Q: The target is a cytidyltransferase-like domain-containing protein from the Patescibacteria group.

Target sequence: MKKTGMVFGVFDCLHEGHKYFLAEAAKQCDELFVVVATDEVVEELKGHYPERTYENRVGALKVFNARFQVLPGDEIVGSWEVFEKVRPDIVFLGYDQEAIAEELRQRKMPFLFLDAHHPERYKSSLMHLE

Starting minibinder: MTFSREQVSRIFERYPKSRYVKRFRKKIAKADPDVDEQELADRFYESDDSPEKQAFLYLASQYPDDDQ

A: The structures and binding effects discussed here may be plausible, but all are computed and none is measured.

Q: What does histidine in place of the binder's Arg10 do?

A: It is expected to leave affinity about the same. Arg10, in the first helix, forms a salt bridge with the target's Glu98, whereas histidine finds no lasting partner. That bridge seems to contribute little, and the starting design remains the parent.

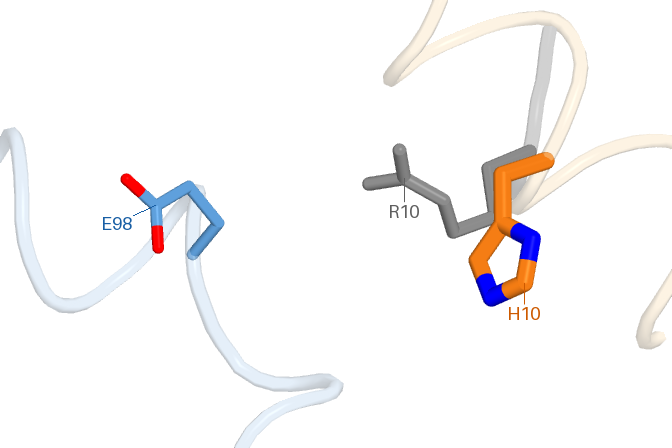
Histidine in place of Arg10 near the target's Glu98, with the old side chain gray, the new one orange and target residues blue. Here and below, any dashes link polar atoms that lie close in one sampled model; the text goes by what most predictions agree on, which may be fewer bonds.

Q: And phenylalanine in place of Tyr58?

A: This replacement is expected to enhance affinity. In the binder's fourth helix, Tyr58 rests against the target's Val77, Gly78 and Trp80. Phenylalanine keeps those contacts and extends to Asp74 and Ile76. Nearby, the binder's Leu59 reaches the target's Glu75 and its Gln62 hydrogen-bonds to the backbone of Asp74, although binder residues Met1 and Ala55 each lose a contact. Shedding the hydroxyl may let the ring settle closer to this target loop. The variant becomes the parent.

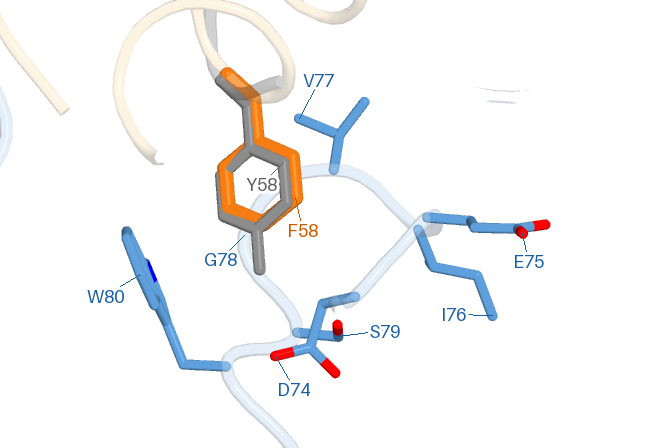
Phenylalanine in place of Tyr58, beside the target's Asp74 through Trp80.

Q: What about phenylalanine in place of Gln68?

A: Little change in affinity is predicted. Gln68, the binder's last residue, has no persistent contact, while the new ring lies against the target's Phe21. A hydrophobic contact on a presumably mobile tail may be worth little, and the parent is kept.

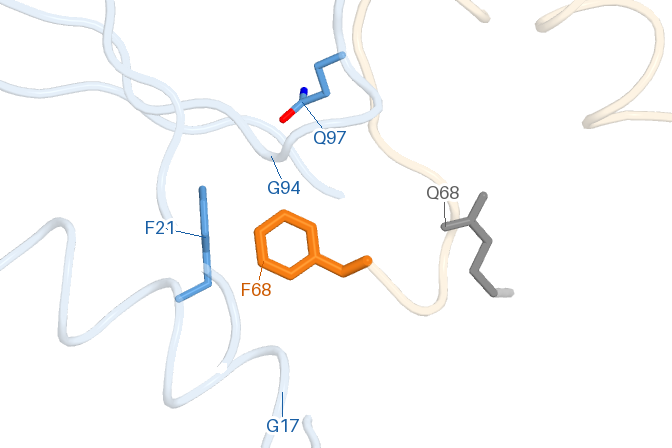
Phenylalanine in place of Gln68 near the target's Phe21 and Gln97, with the old binder laid onto the new pose.

Q: How does the variant with histidine in place of Phe56 and lysine in place of Ala60 fare?

A: The pair is expected to reduce affinity greatly. Both positions lie in the fourth helix, where Phe56 leans on the target's Leu45 and Ala60 only grazes it. The variant cannot be placed reliably on the target, so its contacts are unknown. Polar side chains may suit this hydrophobic spot poorly, but neither replacement can be blamed alone. Both are dropped.

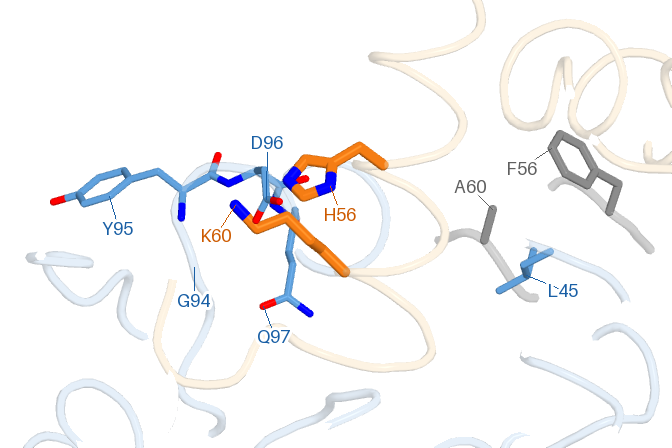
Histidine in place of Phe56 and lysine in place of Ala60, laid onto the parent's pose near the target's Leu45 and Gly94 through Gln97.

Q: What follows from isoleucine in place of Lys17?

A: It is expected to reduce affinity sharply. Lys17, in the loop after the first helix, just brushes the target's Leu45, Lys46 and Gly47. Isoleucine settles against Gly47, but the fourth helix shifts its contacts: some form, while Phe58 loses the target's Asp74 and Ile76, and Leu59 loses Leu45. A branched side chain may strain the loop and disturb the binder's seating. The parent stays.

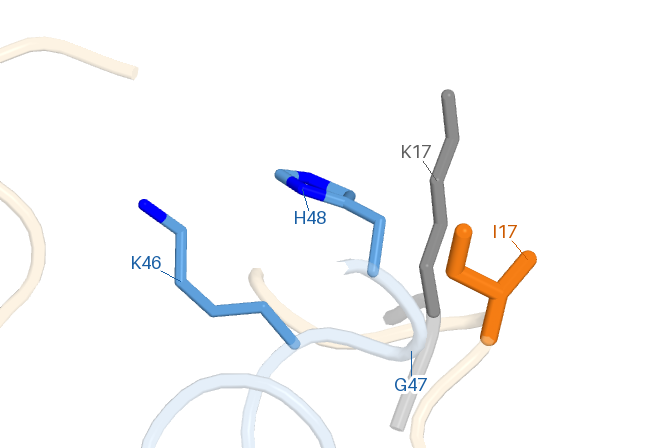
Isoleucine in place of Lys17, beside the target's Lys46, Gly47 and His48.

Q: And tyrosine in place of Asp65?

A: A large drop in affinity is expected. This tail position hydrogen-bonds through its backbone to the target's Asp96 with either side chain, so the local contact does not explain the result. Elsewhere, despite some new contacts, the binder's Tyr15, Phe58 and Gln62 let go of the target's Lys46, Ile76 and Asp74, respectively. The cost may lie there, and Asp65 is retained.

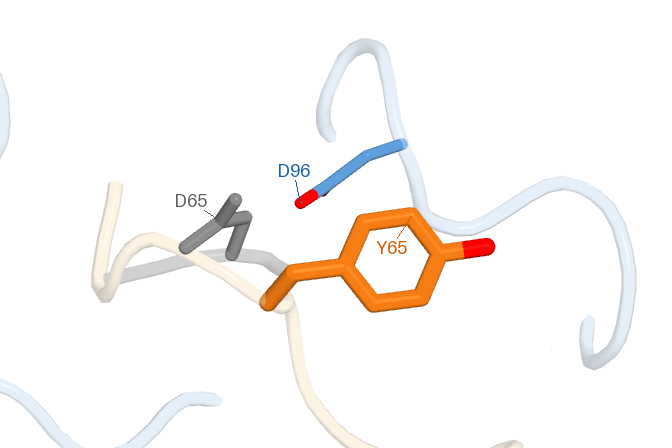
Tyrosine in place of Asp65, next to the target's Asp96.

Q: What does methionine in place of Asp66 do?

A: It is expected to reduce affinity. In the parent, this tail aspartate touches the target's Val10, hydrogen-bonds to His18 and forms a salt bridge with Lys46. Methionine instead lies against His18 and Phe21, with a backbone hydrogen bond to the target's His15. These contacts apparently do not make up for a carboxylate among histidine and lysine side chains. The binder's Phe58 also loses part of its contact, and the replacement is dropped.

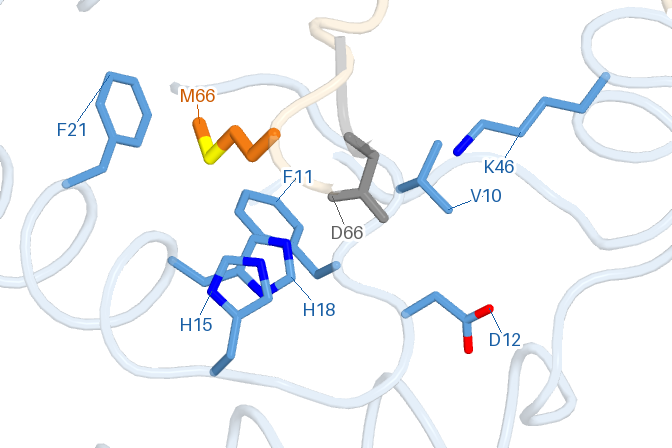
Methionine in place of Asp66, among the target's Val10, His15, His18, Phe21 and Lys46.

Q: What about alanine in place of Phe56 together with phenylalanine in place of Tyr63?

A: Together they are expected to reduce affinity substantially. Alanine gives up the contact with the target's Leu45. At position 63, just past the fourth helix, phenylalanine keeps tyrosine's contacts with the target's Phe8, Gly9 and Ala37 and adds Val35. Losing the Phe56 ring is a plausible cause, as in the earlier variant at that position, but the missing hydroxyl could matter too. Neither is carried forward.

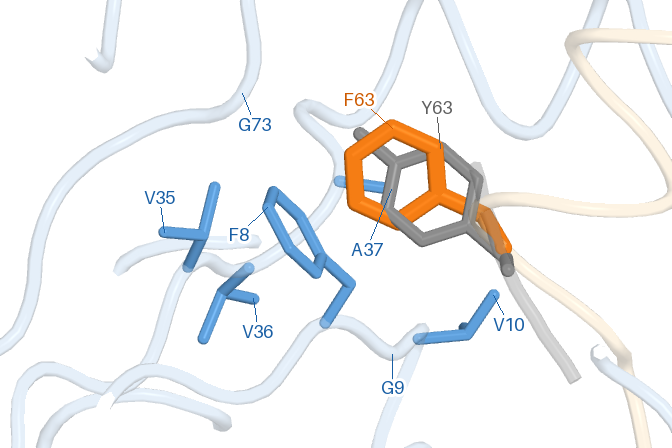
Phenylalanine in place of Tyr63, near the target's Phe8, Gly9, Val35 and Ala37.

Q: How does methionine in place of Gln62 fare?

A: This one is expected to reduce affinity. Gln62, at the end of the fourth helix, touches the target's Trp80 and hydrogen-bonds to the Asp74 backbone. Methionine keeps Trp80 and a backbone bond to the target's Gln97, and gains Phe8 and Ile100, but the Asp74 bond disappears. The binder's Phe58 also slips from Asp74 and Ile76, suggesting that the glutamine amide helps hold that loop close. The parent stands.

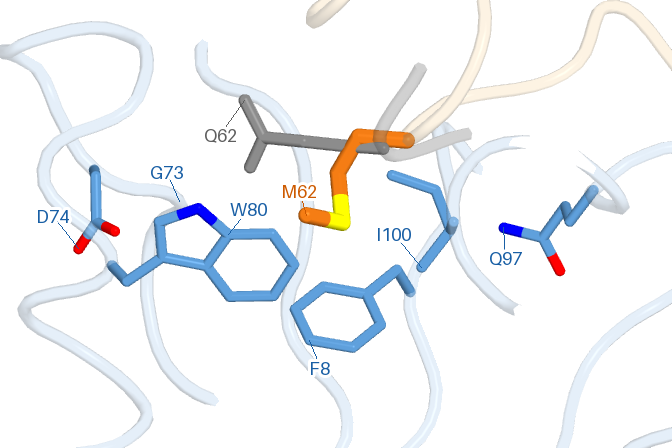
Methionine in place of Gln62, among the target's Phe8, Asp74, Trp80, Gln97 and Ile100.

Q: And methionine in place of Gln62 combined with leucine in place of Tyr63?

A: Expected affinity falls steeply. No trustworthy bound arrangement emerges, so new contacts cannot be described. Since methionine alone costs less, leucine seems to add to the damage, at least in this combination, perhaps because it cannot fill the ring's space by the target's Phe8, Gly9 and Ala37. The pair is discarded.

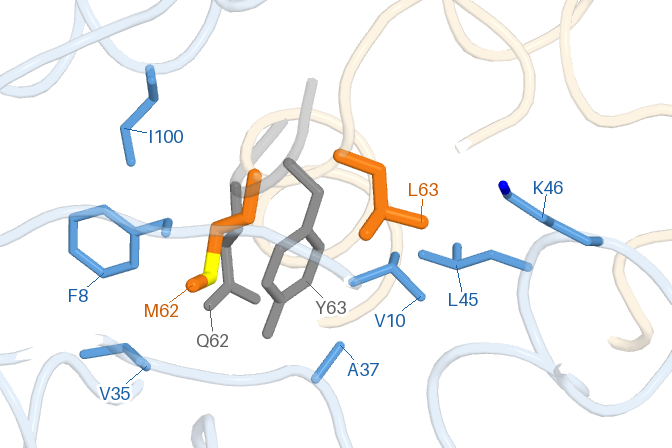
Methionine in place of Gln62 and leucine in place of Tyr63, near the target's Phe8, Val10, Val35, Ala37 and Ile100.

Q: What happens with threonine in place of Arg19 and histidine in place of Phe58?

A: This variant is expected to reduce affinity markedly. Arg19, in the second helix, forms salt bridges with the target's Glu43 and Glu44, while threonine makes only a hydrogen bond between its backbone and that of Glu44. The smaller, more polar histidine keeps Val77 and Gly78 but loses the target's Asp74, Ile76 and Trp80. Either loss could be responsible, and the parent is unchanged.

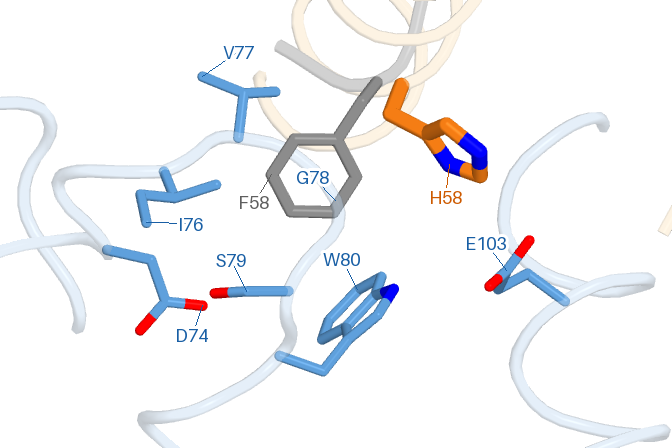
Histidine in place of Phe58, near the target's Asp74, Ile76, Val77, Gly78 and Trp80.

Q: What about aspartate in place of Gln54?

A: Affinity is expected to hold roughly steady. Either side chain at this fourth-helix position merely skims the target's Val77. The binder's Asp66 gains a hydrogen bond to the backbone of the target's Phe11, and its Arg19 loses the bridge to Glu44. The position appears peripheral, and Gln54 stays.

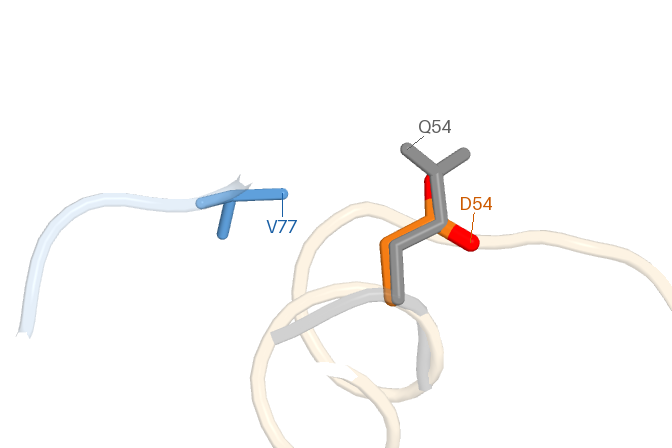
Aspartate in place of Gln54, near the target's Val77.

Q: And arginine in place of Ala55?

A: Arginine here is expected to enhance affinity. Ala55 hardly reaches the target's Val77, but the long, positive side chain extends from the fourth helix to form salt bridges with the target's Glu44 and Glu75, and hydrogen-bonds to the Glu75 backbone. The binder's Phe58 gains Glu75 as well, while Arg19 gives up Glu44. Linking acidic residues from separate stretches of the target likely explains the gain. This variant is the new parent.

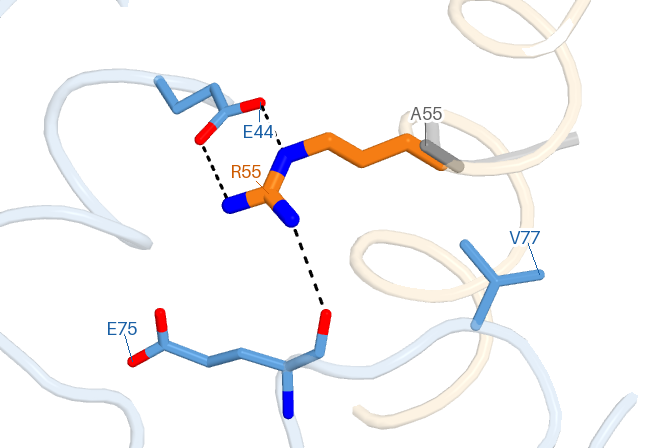
Arginine in place of Ala55, with the target's Glu44, Glu75 and Val77.

Q: What does phenylalanine in place of Gln62 do?

A: It is expected to reduce affinity severely. The ring nestles among the target's Phe8, Trp80, Phe83 and Ile100 but, like methionine, cannot hydrogen-bond to Asp74. The binder's Arg55 loses its bridge to Glu75, and Phe58 loses Asp74 and Glu75. Both hydrophobic replacements thus seem to trade away the hold on that loop. Gln62 is kept.

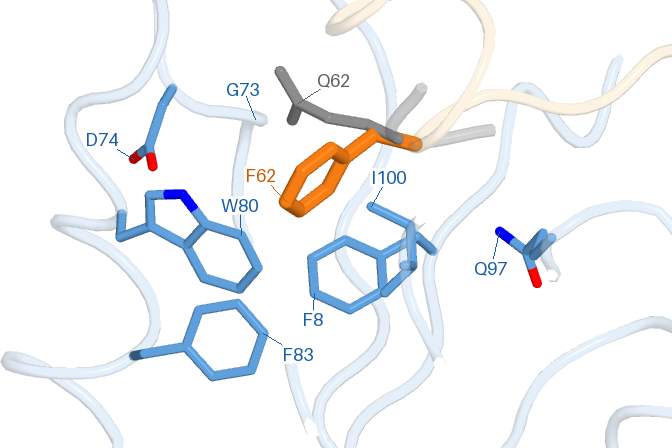
Phenylalanine in place of Gln62, among the target's Phe8, Asp74, Trp80, Phe83 and Ile100.

Q: How about lysine in place of Arg55 with leucine in place of Phe58?

A: Lower affinity is expected. Lysine keeps the salt bridge to the target's Glu44 and touches Val77, but loses Glu75. Leucine retains only Val77 from the broad patch that phenylalanine covers. Arginine's forked tip and the flat ring may each span the surface better, though their effects are not separated here. The parent keeps both.

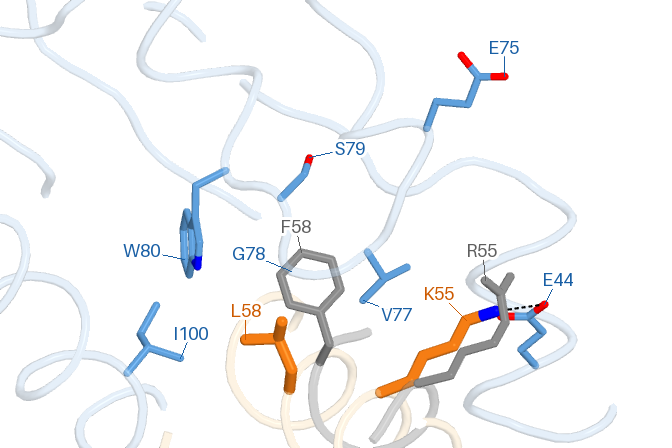
Lysine in place of Arg55 and leucine in place of Phe58, near the target's Glu44, Glu75, Val77 and Trp80.

Q: What comes of glycine in place of Lys17 and asparagine in place of Ser18?

A: The combination is expected to enhance affinity. Glycine, like lysine, only brushes the target's Leu45 through Gly47. Asparagine exchanges serine's contact with Leu45 for a hydrogen bond to the target's Glu44 backbone. In the binder's tail, Asp66 gains a bond to the backbone of the target's Asp12, while Pro64 loses Gly9. Glycine may allow a loop shape that isoleucine resists, helping asparagine reach its partner, but credit belongs to the pair. Both enter the parent.

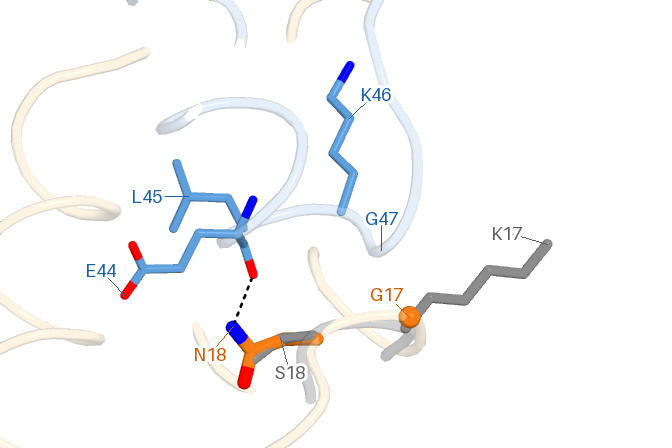
Glycine in place of Lys17 and asparagine in place of Ser18, beside the target's Glu44 through Gly47.

Q: And tyrosine in place of Gln7?

A: No appreciable change in affinity is expected. Gln7, in the first helix, touches the target's Glu98 and Ala99 and hydrogen-bonds to the Glu98 backbone. Tyrosine keeps only Ala99, and the binder's Arg14 loses its bridge to the target's Asp96. As with Arg10, polar contacts on this edge seem dispensable. The parent stays.

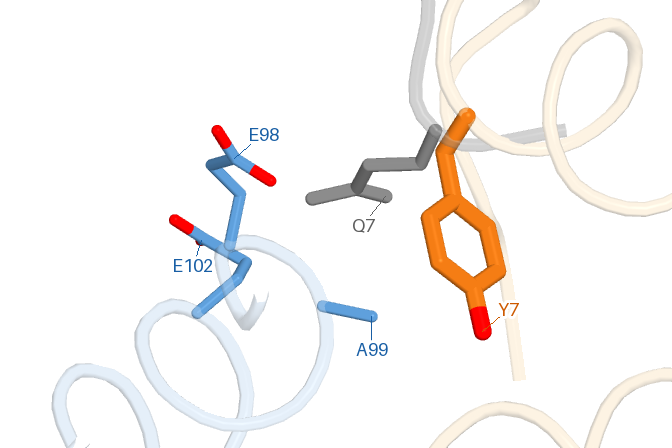
Tyrosine in place of Gln7, near the target's Glu98, Ala99 and Glu102.

Q: Which design comes out best overall?

A: The one with glycine in place of Lys17, asparagine in place of Ser18, arginine in place of Ala55 and phenylalanine in place of Tyr58. Its interface is modelled with confidence, and its expected affinity is far above that of the starting design.

Final minibinder: MTFSREQVSRIFERYPGNRYVKRFRKKIAKADPDVDEQELADRFYESDDSPEKQRFLFLASQYPDDDQ

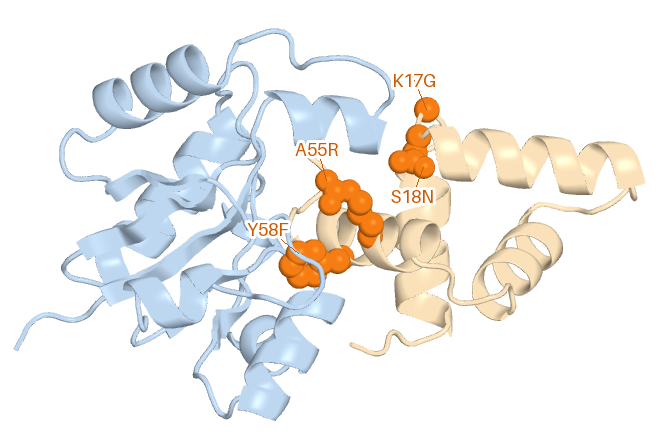
The final complex, with the target pale blue, the binder pale orange and side chains that differ from the start as orange spheres.

Q: What does this target want from a binder?

A: The predictions favor a close hold by the fourth helix on the target's loop from Asp74 to Trp80. On the binder, that means phenylalanine at 58, glutamine at 62 to bond with the Asp74 backbone, and arginine at 55 to reach Glu44 and Glu75. They also favor aspartate at 65 and 66, the latter near the target's His18, and glycine with asparagine at 17 and 18 beside the Glu44 helix. Aromatic rings at 56, against the target's Leu45, and at 63, by its Phe8, look worth keeping, though that evidence comes from paired replacements.

Binder positions 7, 10, 54 and 68 tolerate the replacements tried without benefit. The predictions argue against hydrophobic side chains at 62 or 66, isoleucine at 17 and tyrosine at 65. In those variants, new contacts come with a looser hold on the Asp74 loop and lower expected affinity.